The starting design was a 120-residue nanobody directed at 7,8-dihydroneopterin aldolase.

Target: MDLVLIESLGVDTVIGVYDWERTITQRLVLDLELATDIRPAAASDDIAQTLDYAAISQRIAGFATEHAFALVETFAERLATTLREEFGIAWLRLTVRKPGAVAAAAAVGVTIVRGTRPEAT

Starting design: EVQLVESGGGLVQPGGSLRLSCAASGFTISKHLNSWVRQAPGKGLEWIGRIGPDGYINYNPSLKSLVTISRDNSKNTLYLQMNSLRAEDTATYYCATVILTSPYKAETYWGQGTTVTVSS

Here is the predicted structure of the unmutated complex.
């Protein structure tokens, strides 16, 4: 299975259950694995044949500013749905990390997998 | 330049009602996450509620029965309706908006605030 990767993407969002969290933005760190067949793009050397990871990354940053979820789980679920629908992504893995949420931990977060893996041909 | 200007504050008697306005300029308020926040004298910030680009509104549960957030997109203005006001609702009220300042960085912009005093 071929994957396009976006690693350690930082985005700013309002997130958390506490009043102080609702009044500020916090940085989430995202890792994405996006399933696509890279062979057509590789055969033609044509950017139109591949996932536009720059456009996806910018859409993620916009999504983060448009929402103020309480839970990282909700952020991950809603972002995955948005990306799969808007970019036609059949399968993705998304990890969302919230640094500083637990003082003794570097970050806490979730990893989700959504969609149906495309079969290689 | 992004600006937010709150208005409509003042002196009101207990049990009274007040509607605050937040006029936005330099951006389209309906395309952003907008919030109302208040700060009582000597206290920290207390989140009141927010309205997103999708029109979905969330309130602080402790204030939900007392406030209503609305937005008039033709006037680029955010509103906060407050009812059954109490002395503890005395505060400076701010609107705030989250805006991308670069492709991957956002900041919260604040208005100057409008003061509400609930007193006999």
């Amino acid at each position: 299975m071929d994957l396009v990767l976006i690693e350690s993407l930082g985005v700013d969002t309002v997130i958390g259950v506490y009043d102080w969290e609702r009044t500020i933005t916090q940085r989430l760190v995202l890792d994405l694995e996006l399933a696509t067949d890279i062979r057509p793009a590789a055969a033609s050397d044509d950017i139109a044949q591949t996932l536009d990871y720059a456009a996806i990354s910018q859409r993620i940053a916009g999504f983060a500013t448009e929402h103020a979820f309480a839970l990282v789980e909700t952020f991950a679920e809603r972002l995955a749905t948005t990306l799969r629908e808007e970019f036609g992504i059949a399968w993705l893995r998304l990890t969302v990390r919230k640094p500083g949420a637990v003082a003794a931990a570097a970050a806490v977060g979730v990893t989700i997998v959504r969609g149906t893996r495309p079969e290689a041909t | 330049e992004v600006q937010l200007v709150e208005s409509g504050g003042g002196l009101v008697q207990p049990g009274g009602s007040l509607r605050l306005s937040c006029a936005a300029s330099g951006f389209t308020i309906s395309k952003h996450l907008n919030s109302w926040v208040r700060q009582a004298p000597g206290k920290g910030l207390e989140w009141i509620g927010r309205i997103g680009p999708d029109g979905y509104i969330n309130y602080n549960p402790s204030l939900k029965s007392l406030v209503t957030i609305s937005r008039d997109n033709s006037k680029n203005t955010l509103y906060l309706q407050m009812n059954s006001l109490r002395a503890e609702d005395t505060a400076t009220y701010y609107c705030a908006t989250v805006i991308l300042t670069s492709p991957y960085k956002a900041e919260t912009y604040w208005g100057q605030g409008t003061t509400v005093t609930v007193s006999s």

All structures and binding effects described here were computed, and none was measured. Numbering runs sequentially along each chain and follows no antibody scheme.

The nanobody sat with both framework and loops against the target. Its framework residues Val37, Leu45 and Trp110 gathered around target Thr23, and Trp47 lay against target Arg22. Leu33 of CDR1 and Arg50 and Pro53 of CDR2 together covered target Val14, Glu66 and Ala68. CDR3 followed the target helix from Ser57 to Thr65, while its Tyr104 and Ala106 made backbone hydrogen bonds to target strand residues Arg27 and Asp12.

## Step 1: position 57

Lysine in place of Ile57, in CDR2, left predicted affinity about level. Neither side chain kept a steady contact with the target, which probably explains why the added charge mattered little. The starting sequence remained the working design.

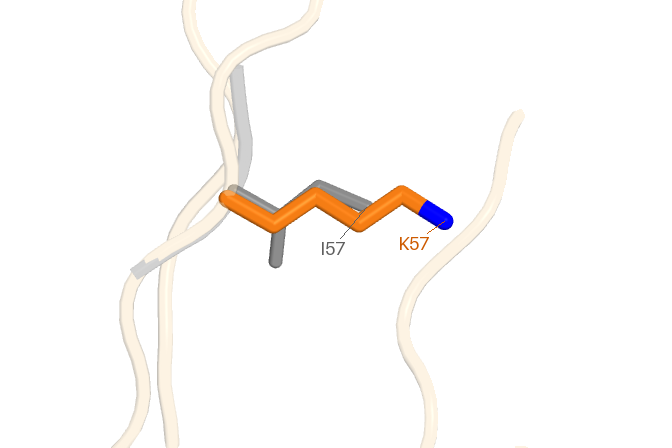
Lysine in place of Ile57, with no target residue near enough to draw; close-ups show old side chains gray, new ones orange and target residues blue. Dashes in these pictures mark polar contacts in a single prediction; only those that persist from model to model count as bonds in the text.

## Step 2: positions 98, 100 and 108

With leucine in place of Val98, glutamine in place of Leu100 and isoleucine in place of Thr108, all in CDR3, predicted affinity increased. Thr108 had only grazed target Thr25, whereas isoleucine rested against both Ile24 and Thr25. Binder positions 98 and 100 kept target Thr65 but gave up Thr25 and Ala61, respectively. Better nonpolar packing at 108 was a plausible cause, though no edit was isolated. This variant became the working design.

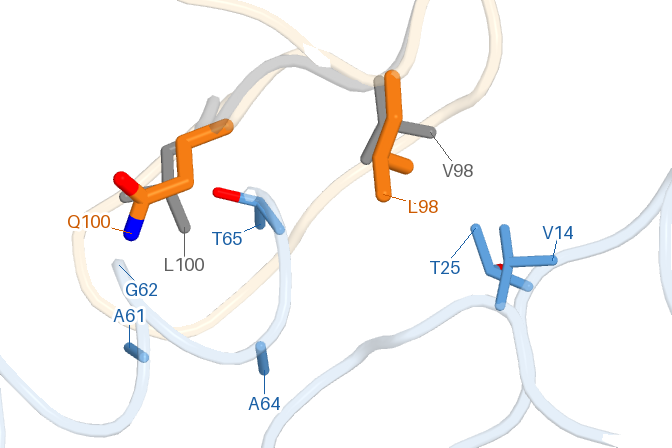
Leucine at 98 and glutamine at 100, near target Thr25, Ala61 and Thr65.

## Step 3: positions 33, 104 and 108

Aspartate in place of Leu33, valine in place of Tyr104 and phenylalanine in place of Ile108 decreased predicted affinity sharply. The variant could not be placed reliably, leaving only the old contacts as a guide. Leu33 had lain against target His67 and Ala68, and Tyr104 had spanned target Leu9, Ser57, Gln58 and Ala61. Burying a charge or removing that broad ring may have been costly.

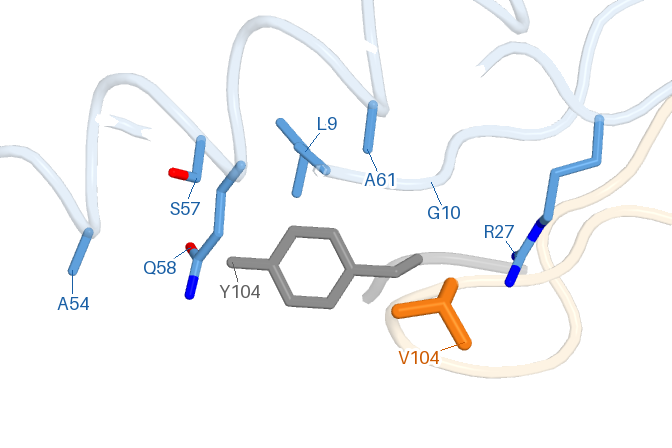
Valine at 104, overlaid on the earlier pose, near target Leu9, Ser57, Gln58 and Ala61.

## Step 4: positions 33, 50 and 104

A variant with tryptophan in place of Leu33, tyrosine in place of Arg50 and asparagine in place of Tyr104 came out far behind in the prediction. No dependable binding geometry emerged. The two new rings may have crowded target Ala68, which both old side chains had touched, while asparagine offered much less packing surface than tyrosine.

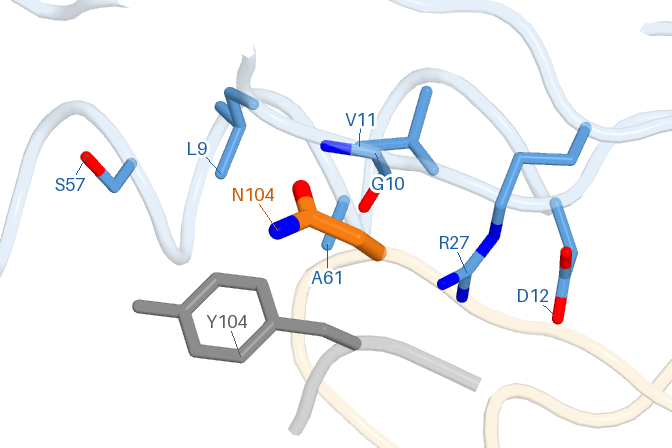
Asparagine at 104, overlaid on the earlier pose, near target Leu9, Arg27 and Ser57.

## Step 5: positions 29, 33, 99 and 101

Predicted affinity decreased steeply with leucine in place of Ile29, alanine in place of Leu33, and valine in place of both Ile99 and Thr101. The resulting complex was uncertain. Of the replaced residues, only Leu33 had consistently touched the target, so its shortening was a suspect, although the other edits could have altered loop shape.

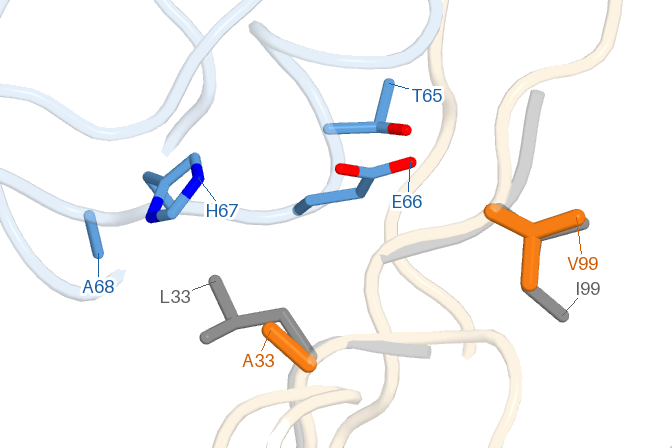
Alanine at 33 and valine at 99, overlaid on the earlier pose, near target Thr65 to Ala68.

## Step 6: positions 33, 50 and 98

Isoleucine in place of Leu33, glycine in place of Arg50 and threonine in place of Leu98 put the variant far behind in the prediction. It found no trustworthy placement. Glycine removed a side chain that had met target Ala68, and threonine offered target Thr65 less nonpolar bulk, so packing may have suffered at several points.

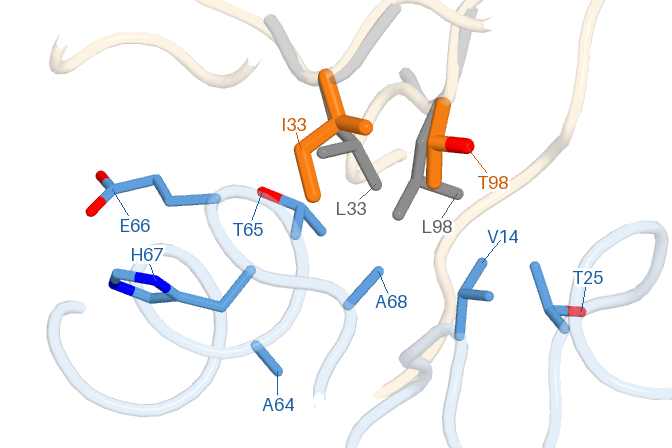
Isoleucine at 33 and threonine at 98, overlaid on the earlier pose, near target Val14, Thr65 and Ala68.

## Step 7: positions 33, 103, 105 and 107

With alanine in place of Leu33, leucine in place of Pro103, arginine in place of Lys105 and methionine in place of Glu107, predicted affinity decreased. Ala33 kept target His67 but lost Ala68, and position 107 still only brushed target Thr25. There were also gains: Leu103 reached target Gln58, and binder Arg105 and Asp54 formed salt bridges with target Asp12 and Arg78. The loss at 33 may have outweighed them, but the edits were not separated.

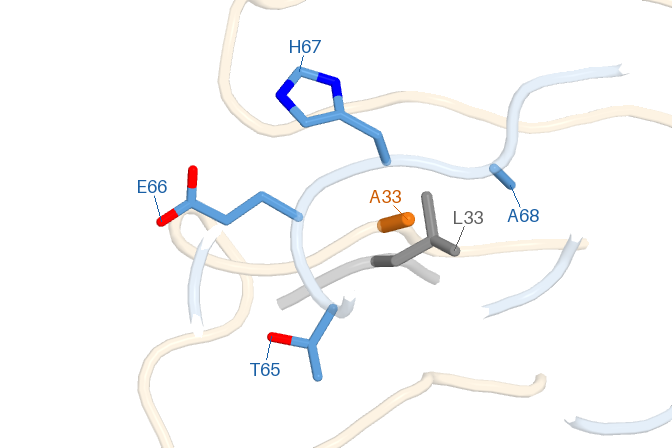
Alanine in place of Leu33, near target His67 and Ala68.

## Step 8: positions 29, 53, 103 and 105

Leucine in place of Ile29, alanine in place of Pro53, valine in place of Pro103 and threonine in place of Lys105 together came out behind in the prediction. Ala53 kept proline's contact with target Glu66 and added a backbone hydrogen bond. Val103 met target Gln58, while Thr105 remained marginal. These contacts did not explain the decrease.

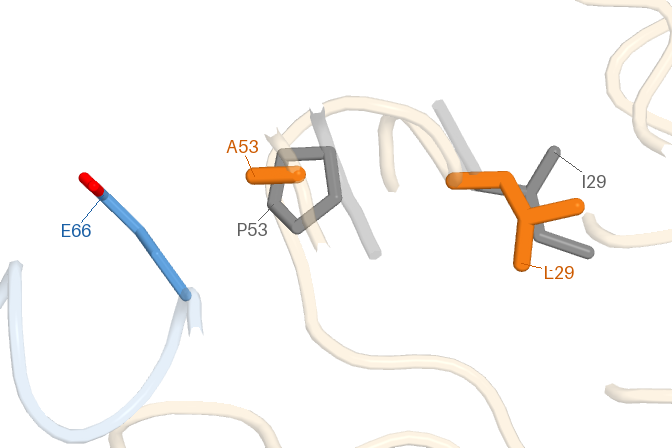
Alanine at 53 and leucine at 29, with target Glu66.

## Step 9: positions 54, 104 and 106

Phenylalanine in place of both Asp54 and Tyr104, with leucine in place of Ala106, brought a large decrease in predicted affinity. The binding mode was unresolved. Ala106 had held its backbone close to target Asp12, perhaps leaving little room for leucine, and the edit at 54 replaced a charge with a nonpolar ring beside target His67.

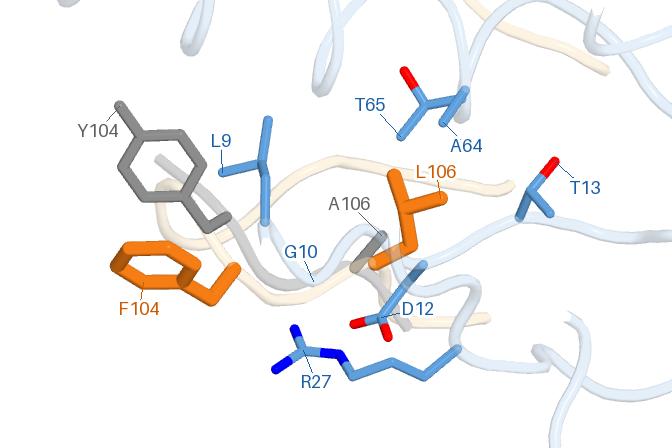
Phenylalanine at 104 and leucine at 106, overlaid on the earlier pose, near target Leu9, Asp12 and Arg27.

## Step 10: position 105

Arginine in place of Lys105, on its own, increased predicted affinity. Lysine had scarcely reached target Asp12 and Arg27. Arginine formed a salt bridge with the former and lay against the latter, its longer reach and flat guanidinium group apparently outweighing the nearby like charge. The edit joined the working design, and its effect suggested that the loss in step 7 arose from the accompanying edits.

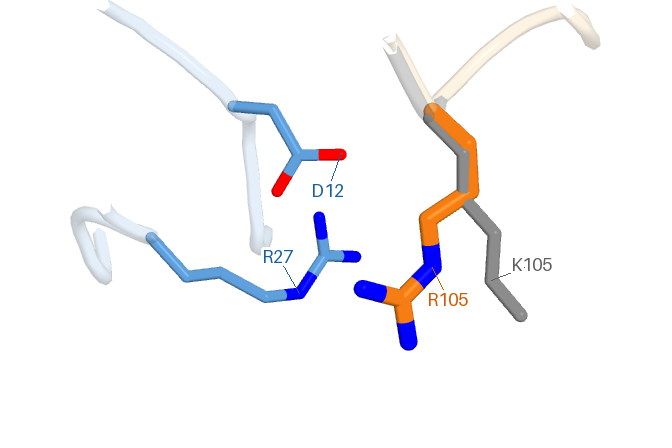
Arginine in place of Lys105, with target Asp12 and Arg27.

## Step 11: position 53

Serine in place of Pro53 came out far behind in the prediction. It kept the contact with target Glu66 and added hydrogen bonds to that residue's backbone, so the contacts gave no reason for the drop. Proline's rigidity may have supported CDR2 in this sequence, and the working design retained it.

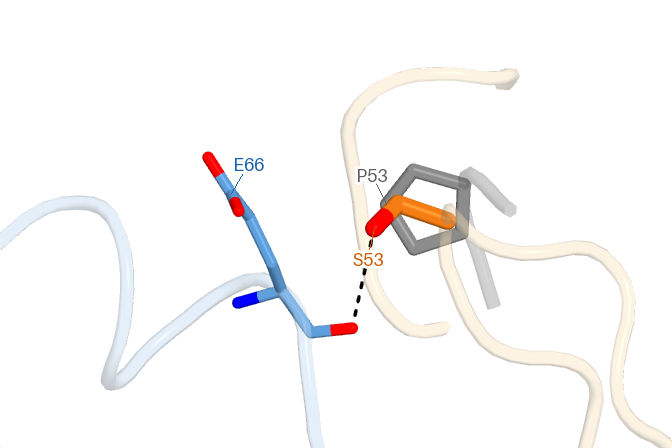
Serine in place of Pro53, with target Glu66.

## Step 12: position 32

Predicted affinity decreased with tyrosine in place of His32, in CDR1. Neither residue engaged the target steadily, and binder Leu98 even gained a contact with target Thr13, leaving the result unexplained.

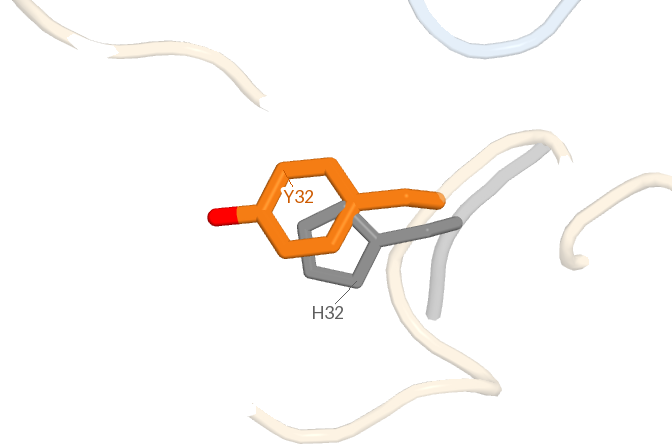
Tyrosine in place of His32, with no target residue near enough to draw.

## Step 13: positions 54, 98, 100 and 106

Glycine in place of Asp54, threonine in place of Gln100, and phenylalanine in place of both Leu98 and Ala106 greatly decreased predicted affinity. No convincing complex was obtained. Leu98 and Gln100 had rested on target Thr65, and Ala106 had bonded to target Asp12. The new rings may have overfilled this region, consistent with the crowding suspected in step 9.

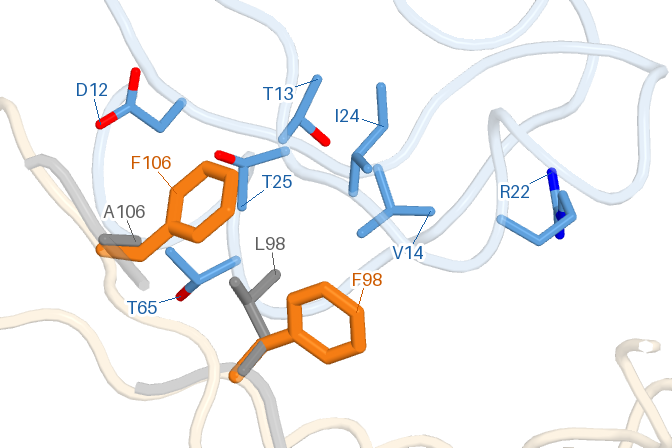
Phenylalanine at 98 and 106, overlaid on the earlier pose, near target Asp12, Thr25 and Thr65.

## Step 14: positions 33, 98, 105 and 108

Methionine in place of Leu33, arginine in place of Leu98, isoleucine in place of Arg105 and histidine in place of Ile108 left the variant far behind in the prediction. Its orientation was uncertain. Isoleucine could not keep the salt bridge to target Asp12, and the more polar residues at 98 and 108 probably suited the packing against target Thr65 and Ile24 poorly.

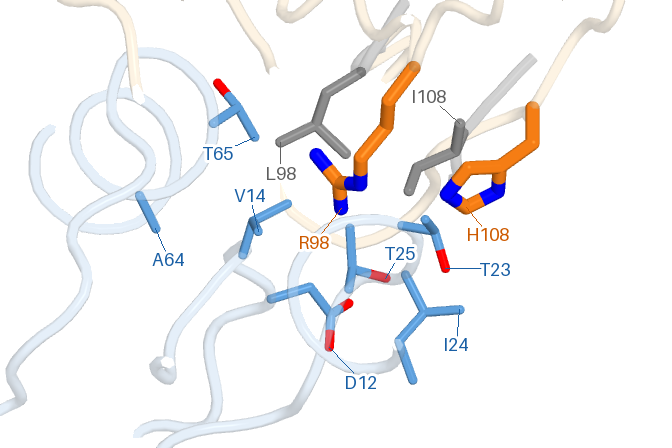
Arginine at 98 and histidine at 108, near target Ile24, Thr25 and Thr65.

## Step 15: positions 52, 53, 58 and 104

With aspartate in place of both Gly52 and Asn58, serine in place of Pro53 and phenylalanine in place of Tyr104, the variant came out ahead in the prediction and became the working design. Asp52 hydrogen-bonded to target His67, where glycine had made no steady contact, and Ser53 bonded to the backbone of target Glu66. Position 58 remained unengaged. Phe104 kept all of tyrosine's contacts, suggesting that the hydroxyl was dispensable.

Elsewhere, binder Asp54 gained a salt bridge with target Arg78, and Leu33 gained contact with target Val14 and a backbone bond to Thr65, while Leu45 lost target Thr23. Because Ser53 alone had been strongly unfavorable despite the same bonds, its effect seemed to depend on the accompanying edits, possibly Asp52.

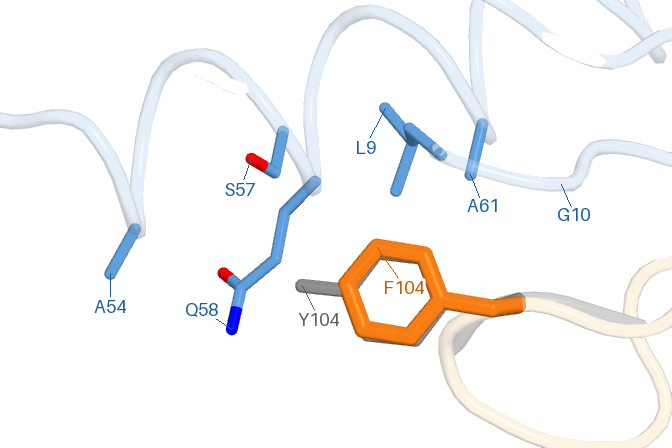
Phenylalanine in place of Tyr104, near target Leu9, Ser57, Gln58 and Ala61.

## The resulting design

The best design combined the edits of steps 2, 10 and 15, and its predicted affinity was far above that of the start.

Final design: EVQLVESGGGLVQPGGSLRLSCAASGFTISKHLNSWVRQAPGKGLEWIGRIDSDGYIDYNPSLKSLVTISRDNSKNTLYLQMNSLRAEDTATYYCATLIQTSPFRAEIYWGQGTTVTVSS

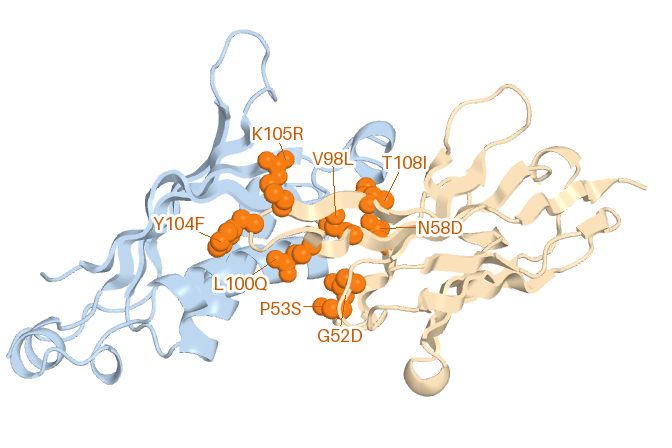
The final complex, with the target pale blue, the binder pale orange and side chains that differ from the start as orange spheres.

The predictions favored a binder that covered the target's Arg22 to Thr25 stretch with nonpolar side chains: Val37, Trp47, Ile108 and Trp110. In CDR3 they also favored leucine at 98 against target Thr65, an aromatic ring at 104 between target Leu9 and the helix, and a small alanine at 106. Arginine at 105, paired with target Asp12, was the only gain traced to a single edit. Around target Glu66 to Ala68 and Arg78, they favored keeping binder Leu33, Arg50 and Asp54, with Asp52 and Ser53 as part of a combined change.

The changes to avoid, on these predictions, were serine alone at 53 and tyrosine at 32. Every variant that replaced Leu33 or Arg50, removed the ring at 104 or enlarged Ala106 also fell behind, although each carried other edits. Added contacts did not by themselves ensure higher predicted affinity.